User: What is the target?

Expert: It is a protein from the Patescibacteria group that contains the N-terminal domain of the ATP synthase F1 delta/epsilon subunit.

User: Where does the nanobody sit? These are the sequences.

Target: MELQLTIRSREGVLFTDTVQSLTAKNSSGTFDILPEHENFITLVDESVAVTTSAGQRITIPISNALLKVSRNQVSIYLGIRK

Starting nanobody: QVQLQESGGGLVQPGGSLRLSCAASGSYFGDFRVGWYRQVPGKERELVATIFALNGTAFADSARGRFTISRGNAKNTVYLQMNNLKPEDTAVYYCWSKSIKRSLKETWGQGTQVTVSS

This is the structural model for those sequences.
Amino acid sequence: MELQLTIRSREGVLFTDTVQSLTAKNSSGTFDILPEHENFITLVDESVAVTTSAGQRITIPISNALLKVSRNQVSIYLGIRK
Amino acid sequence: QVQLQESGGGLVQPGGSLRLSCAASGSYFGDFRVGWYRQVPGKERELVATIFALNGTAFADSARGRFTISRGNAKNTVYLQMNNLKPEDTAVYYCWSKSIKRSLKETWGQGTQVTVSS
Repeated sequence: MELQLTIRSREGVLFTDTVQSLTAKNSSGTFDILPEHENFITLVDESVAVTTSAGQRITIPISNALLKVSRNQVSIYLGIRK
Repeated sequence: QVQLQESGGGLVQPGGSLRLSCAASGSYFGDFRVGWYRQVPGKERELVATIFALNGTAFADSARGRFTISRGNAKNTVYLQMNNLKPEDTAVYYCWSKSIKRSLKETWGQGTQVTVSS
């Protein structure tokens, strides 16, 4: 089981990949998303870290982004302001 | 089609810095996801850093906090600034690009050697 990660802006899809897991930070702290995660929406900041299908750990710096989880789809919306 | 030209590799002492450059020619570079991979003999290529549209970035853990990636606006150039280099960073570094849209054209540079030795 894997997650489908898509990072988007008003201009379209900026990044898409299949990942094993995702770690993010919201106002309540750091949290993890694994396959079969419940539906969830939150603002995230600082960074998103992922473990790729090959097992490599990747960190994506971000600021004030909206993160949505639905089934095994994780969507991150950037650049809502500016 | 995009053609990639790397530069900036070389020999450096531990703790030193290098700046790699990847210049693109041909097509529109701004809509491309561009990155740096590295390869140690006997291992698969691994992602080091990538930059995508709107200056979004992604970094491998091995690069985090030590490397930065940036885009030269008018020059169709992407830079990898590597600081606090360690012997483990010794590898051939490849520039890589792929269209963010449905384009299937993936392009690799020829590679530039980075050697970190005491």

Expert: It is modelled against two target strands, one carrying L14 and F15, the other running from Q56 to P61. Nanobody F52 rests on the first, while its F59 and D61 form backbone hydrogen bonds with the second. Numbering is sequential along each chain, not an antibody scheme. All structures and binding effects here are computed, not measured.

User: With that as the template, what do nanobody substitutions A53W, L54H, T57K and I100W do in trial 1?

Expert: The variant ranks lower. The original residues only graze the target, three of them at L14. Two tryptophans may crowd that area, but with no reliable pose the cause is uncertain.

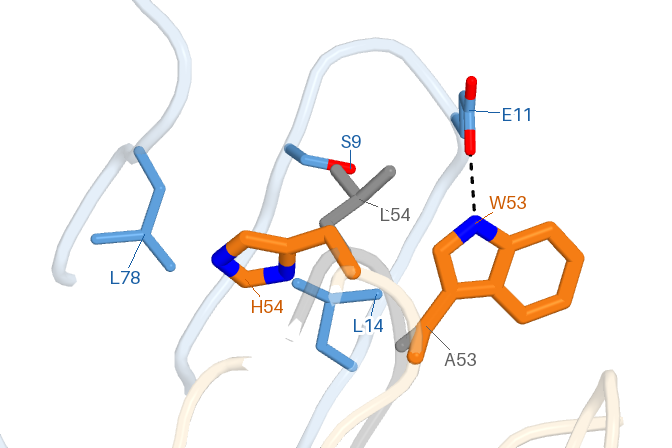
A53W and L54H near target S9, E11 and L14, with old side chains gray, new ones orange and target residues blue. Here and below, any dashes link polar atoms that lie close in one sampled model; the text goes by what most predictions agree on, which may be fewer bonds.

User: Trial 2 pairs R33V with L54A.

Expert: Predicted affinity decreases. R33 in CDR1 lies against target F15, and L54 in CDR2 brushes S9, E11 and L14. Shortening both may remove support, and the model cannot place the binder confidently.

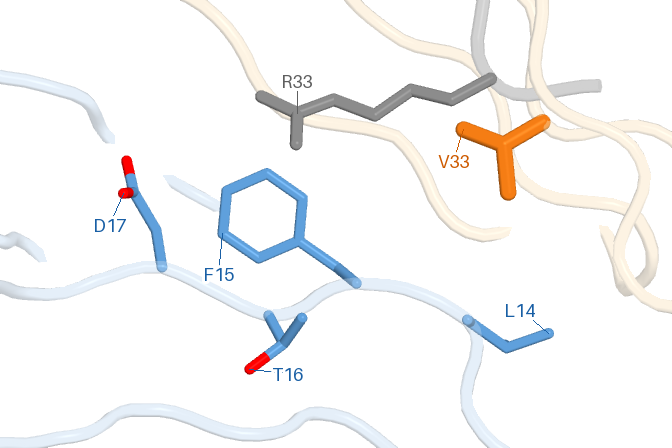
R33V beside target L14, F15, T16 and D17.

User: What about R33V, F52M and K98R in trial 3?

Expert: It is predicted to bind worse, again without a dependable pose. Both residues covering target F15 change at once, which may loosen that patch. The original K98 has no lasting contact.

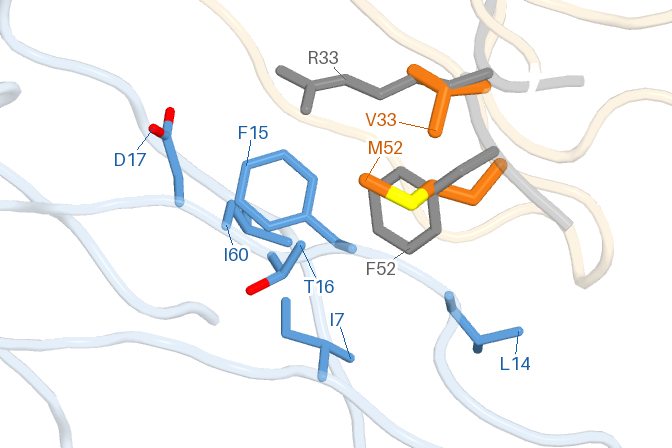
F52M and R33V overlaid on the template's pose, near target I7, L14, F15 and I60.

User: Trial 4 combines R33V, N55G, T57A and I100V.

Expert: It scores below the template. Every side chain shrinks, including the one on target F15, but the pose is too uncertain to single out a cause.

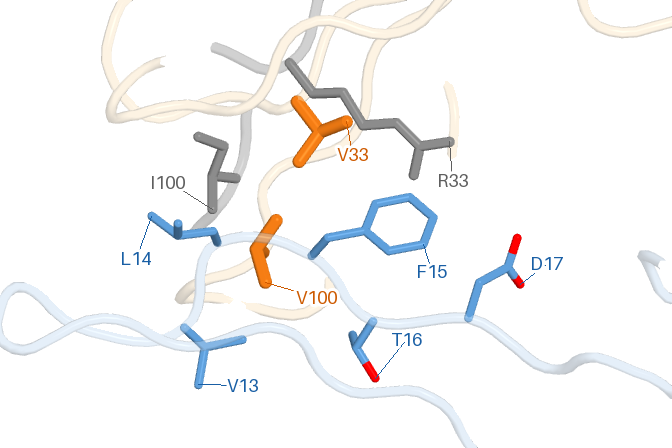
I100V and R33V beside target V13, L14, F15 and D17.

User: And K98R with L104R in trial 5?

Expert: Predicted affinity increases, and this becomes the template. Neither CDR3 position had a steady contact before. R98 now forms a salt bridge with target D17, plausibly helped by arginine's broad charged tip. R104 makes no lasting contact, while binder A53 settles against target L14.

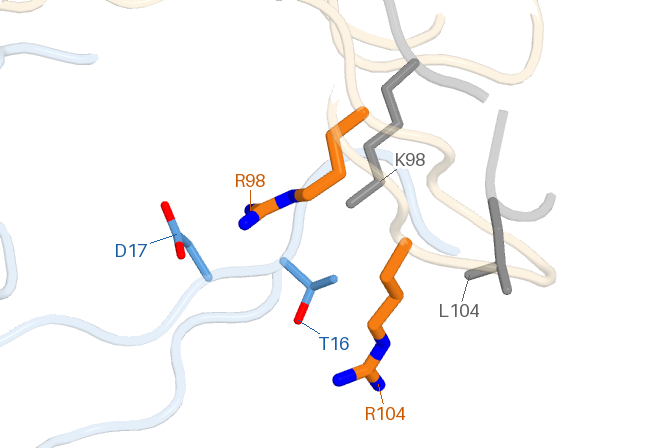
K98R and L104R near target T16 and D17.

User: Trial 6 makes F52H, T57D and I100V.

Expert: This variant ranks lower, and it docks differently. Position 52 loses target L14 and F15, V100 has no steady contact, and position 57 moves from the P61 area toward E11 and G12. Polar histidine may suit that hydrophobic patch poorly.

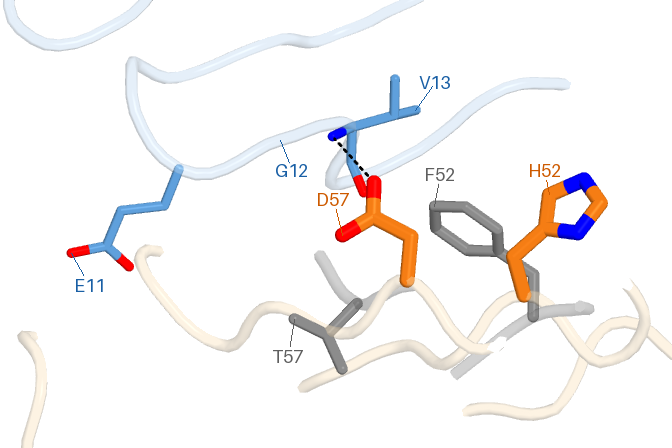
F52H and T57D near target E11, G12 and V13, with the old binder overlaid on the new pose.

User: How do F52M and G56L fare in trial 7?

Expert: They are predicted to stabilize the complex, and both enter the template. M52 keeps target F15, though it and A53 lose their packing on L14. L56 reaches target I7, L14 and I60, where glycine offered no side chain. Bridging hydrophobic residues from both strands probably explains the gain.

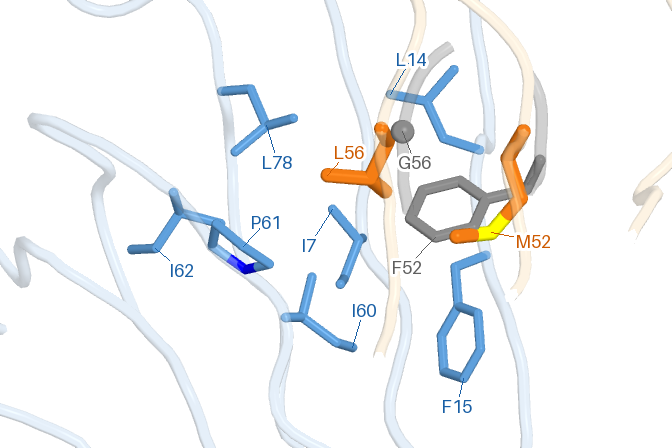
G56L and F52M among target I7, L14, F15 and I60.

User: Trial 8 tries R33I, T57I and F59Y.

Expert: The result scores below the template. I33 retains target F15 but drops the salt bridge R33 has by now formed with D17, although R104 gains one. I57 only skims the target, as threonine did. Y59 keeps the backbone bond to target T59 but loses packing on P61, a possible cost.

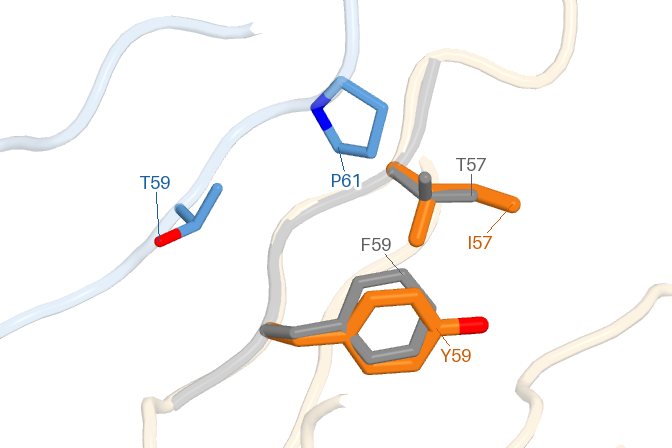
F59Y and T57I beside target T59 and P61.

User: What happens with R33V, T57P and I100V in trial 9?

Expert: The variant is predicted to bind better and becomes the template. P57 nestles against target P61, and V100 packs on V13 and L14, firming up two glancing contacts. L56 loses target I7 and L14. V33 just brushes F15 and gives up D17, which R104 takes over. R33V appeared in three lower-ranked variants, so its effect seems to depend on its companions.

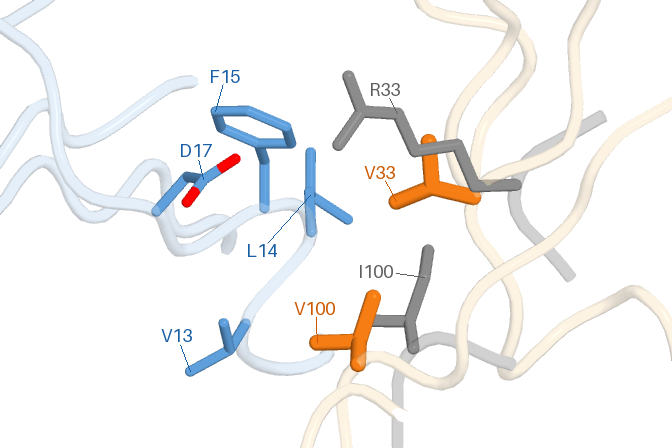
I100V and R33V near target V13, L14, F15 and D17.

User: Trial 10 introduces A53Y, L56K, F59I and R104K.

Expert: Predicted affinity decreases sharply, and no trustworthy pose emerges. L56K puts a charge where leucine meets target I60, and R104K alters a partner of D17. Either could hurt, but neither is isolated.

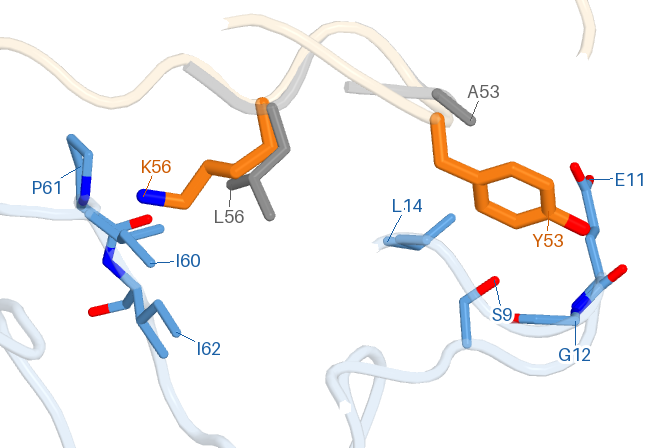
L56K and A53Y overlaid on the template's pose, near target E11, L14 and I60.

User: And V33S with M52Y in trial 11?

Expert: It ranks lower. S33 loses valine's light touch on target L14 and F15, and Y52 holds F15 but not I60. Other CDR2 residues gain contacts, apparently too little to compensate. Flexible methionine may span the strands more easily.

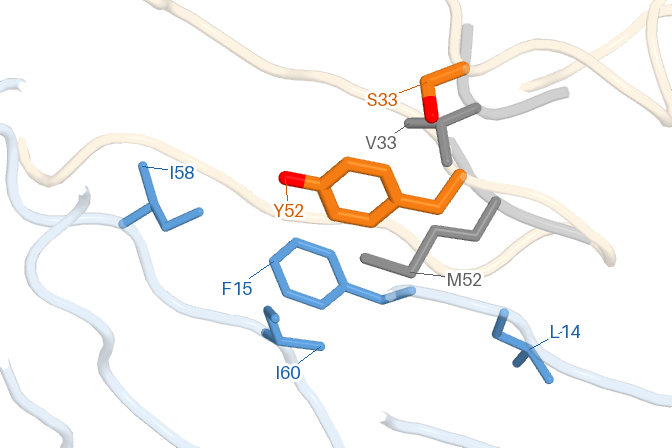
M52Y and V33S beside target L14, F15, I58 and I60.

User: Trial 12 changes P57L and V100T.

Expert: The pair is predicted to destabilize the complex. L57 only grazes target P61, and T100 leaves V13 and L14, perhaps because a hydroxyl replaces a methyl group. Both salt bridges to target D17 also vanish, despite added packing from L54 and L56.

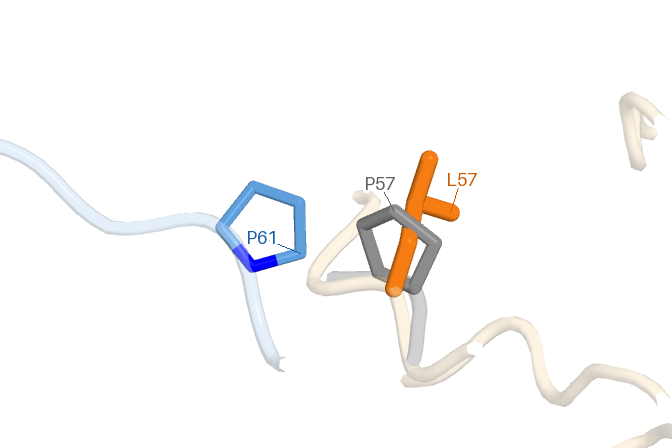
P57L beside target P61.

User: What of A58P and F59Y in trial 13?

Expert: This scores far below the template, with no credible pose. Proline restricts the backbone and cannot donate a hydrogen bond, so it may disturb the neighboring pairing of binder residue 59 with target T59. Y59 kept that bond in trial 8, making proline the likelier cause.

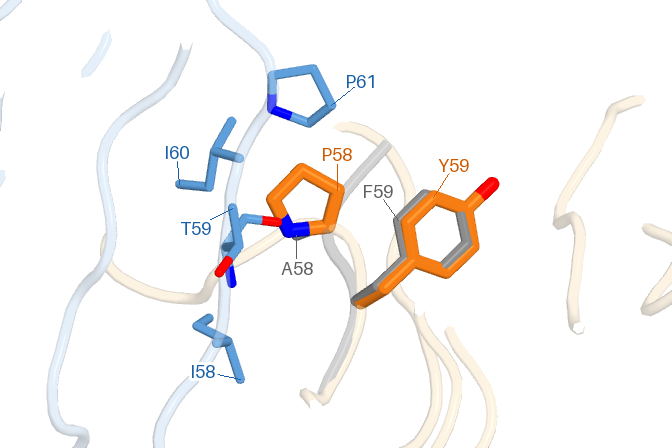
F59Y and A58P overlaid on the template's pose, along target I58 to P61.

User: Trial 14 brings L54Y, F59Q and V100T.

Expert: It is predicted to bind much worse. Y54 adds a hydrogen bond to target E11's backbone, Q59 keeps the bond to T59, and M52 and A53 gain contacts. However, T100 only skims target V13 and L14, and P57 loses P61. Those losses echo trial 12, but the contacts do not fully explain so large a drop.

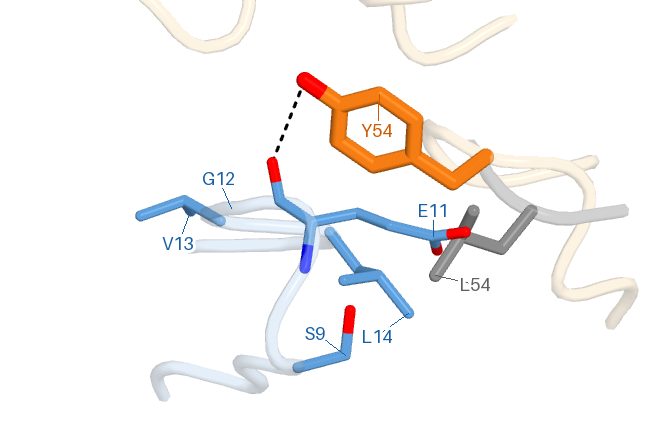
L54Y near target S9, E11, G12 and L14.

User: How about A53I, A58V, R98D and R104M in trial 15?

Expert: The variant ranks far lower, and its placement is unreliable. Both arginines pairing with target D17 are gone, and D98 could repel it. Branched side chains at 53 and 58 might also crowd the strands.

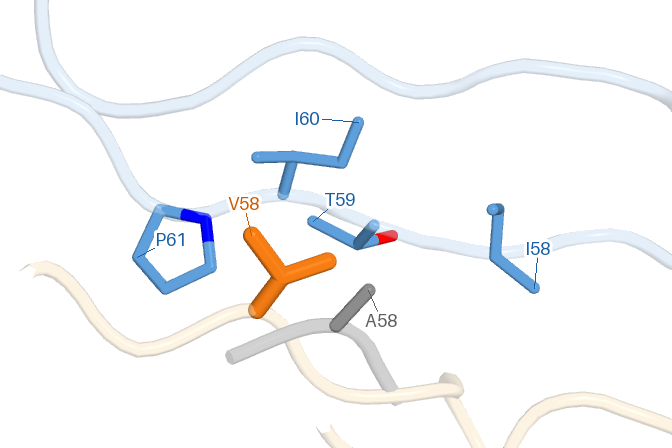
A58V along target I58, T59, I60 and P61.

User: Trial 16 makes Y28T, A53L, S99E and K101L.

Expert: Predicted affinity increases, so all four are kept. L53 packs on target L14 and forms a backbone hydrogen bond with it, where alanine made only slight contact. L101 reaches target V13, which lysine did not. Binder M52 and L56 gain I7 and L54 gains E11, while D61 loses packing on R57. Positions 28 and 99 make no steady contact before or after, so the leucines are the likelier contributors.

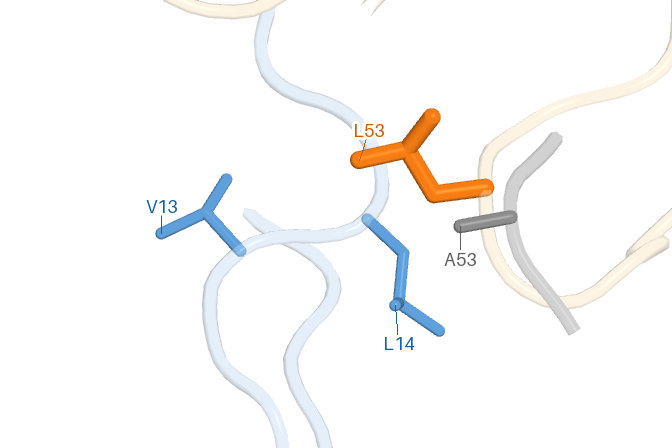
A53L beside target V13 and L14.

User: Which design is best overall?

Expert: The trial 16 design, which accumulates the substitutions from trials 5, 7, 9 and 16. It ranks far higher than the start, with a confidently predicted interface.

Its sequence: QVQLQESGGGLVQPGGSLRLSCAASGSTFGDFVVGWYRQVPGKERELVATIMLLNLPAFADSARGRFTISRGNAKNTVYLQMNNLKPEDTAVYYCWSREVLRSRKETWGQGTQVTVSS

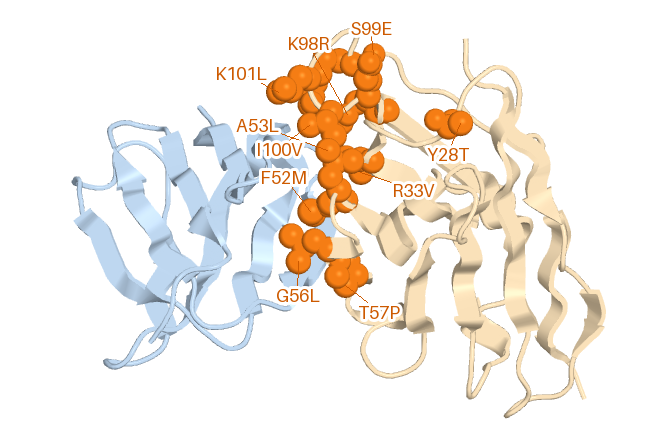
The final complex, with the target pale blue, the binder pale orange and side chains that differ from the start as orange spheres.

User: What does this target want from a binder?

Expert: The predictions favor hydrophobic cover across both strands. Binder M52 and L56 span target I7 and I60, with M52 and V33 on F15. L53, L54, V100 and L101 cover the V13 and L14 patch, and P57 meets P61. Backbone hydrogen bonds join binder L53, F59 and L47 to target L14, T59 and Q56, respectively. Arginines at binder 98 and 104 complement target D17.

The predictions disfavor polar replacements at binder 52, 56 and 100, anything tried in place of alanine at 58, and removing the positive charge facing D17. Every substitution was tested alongside others, so these preferences remain inferences.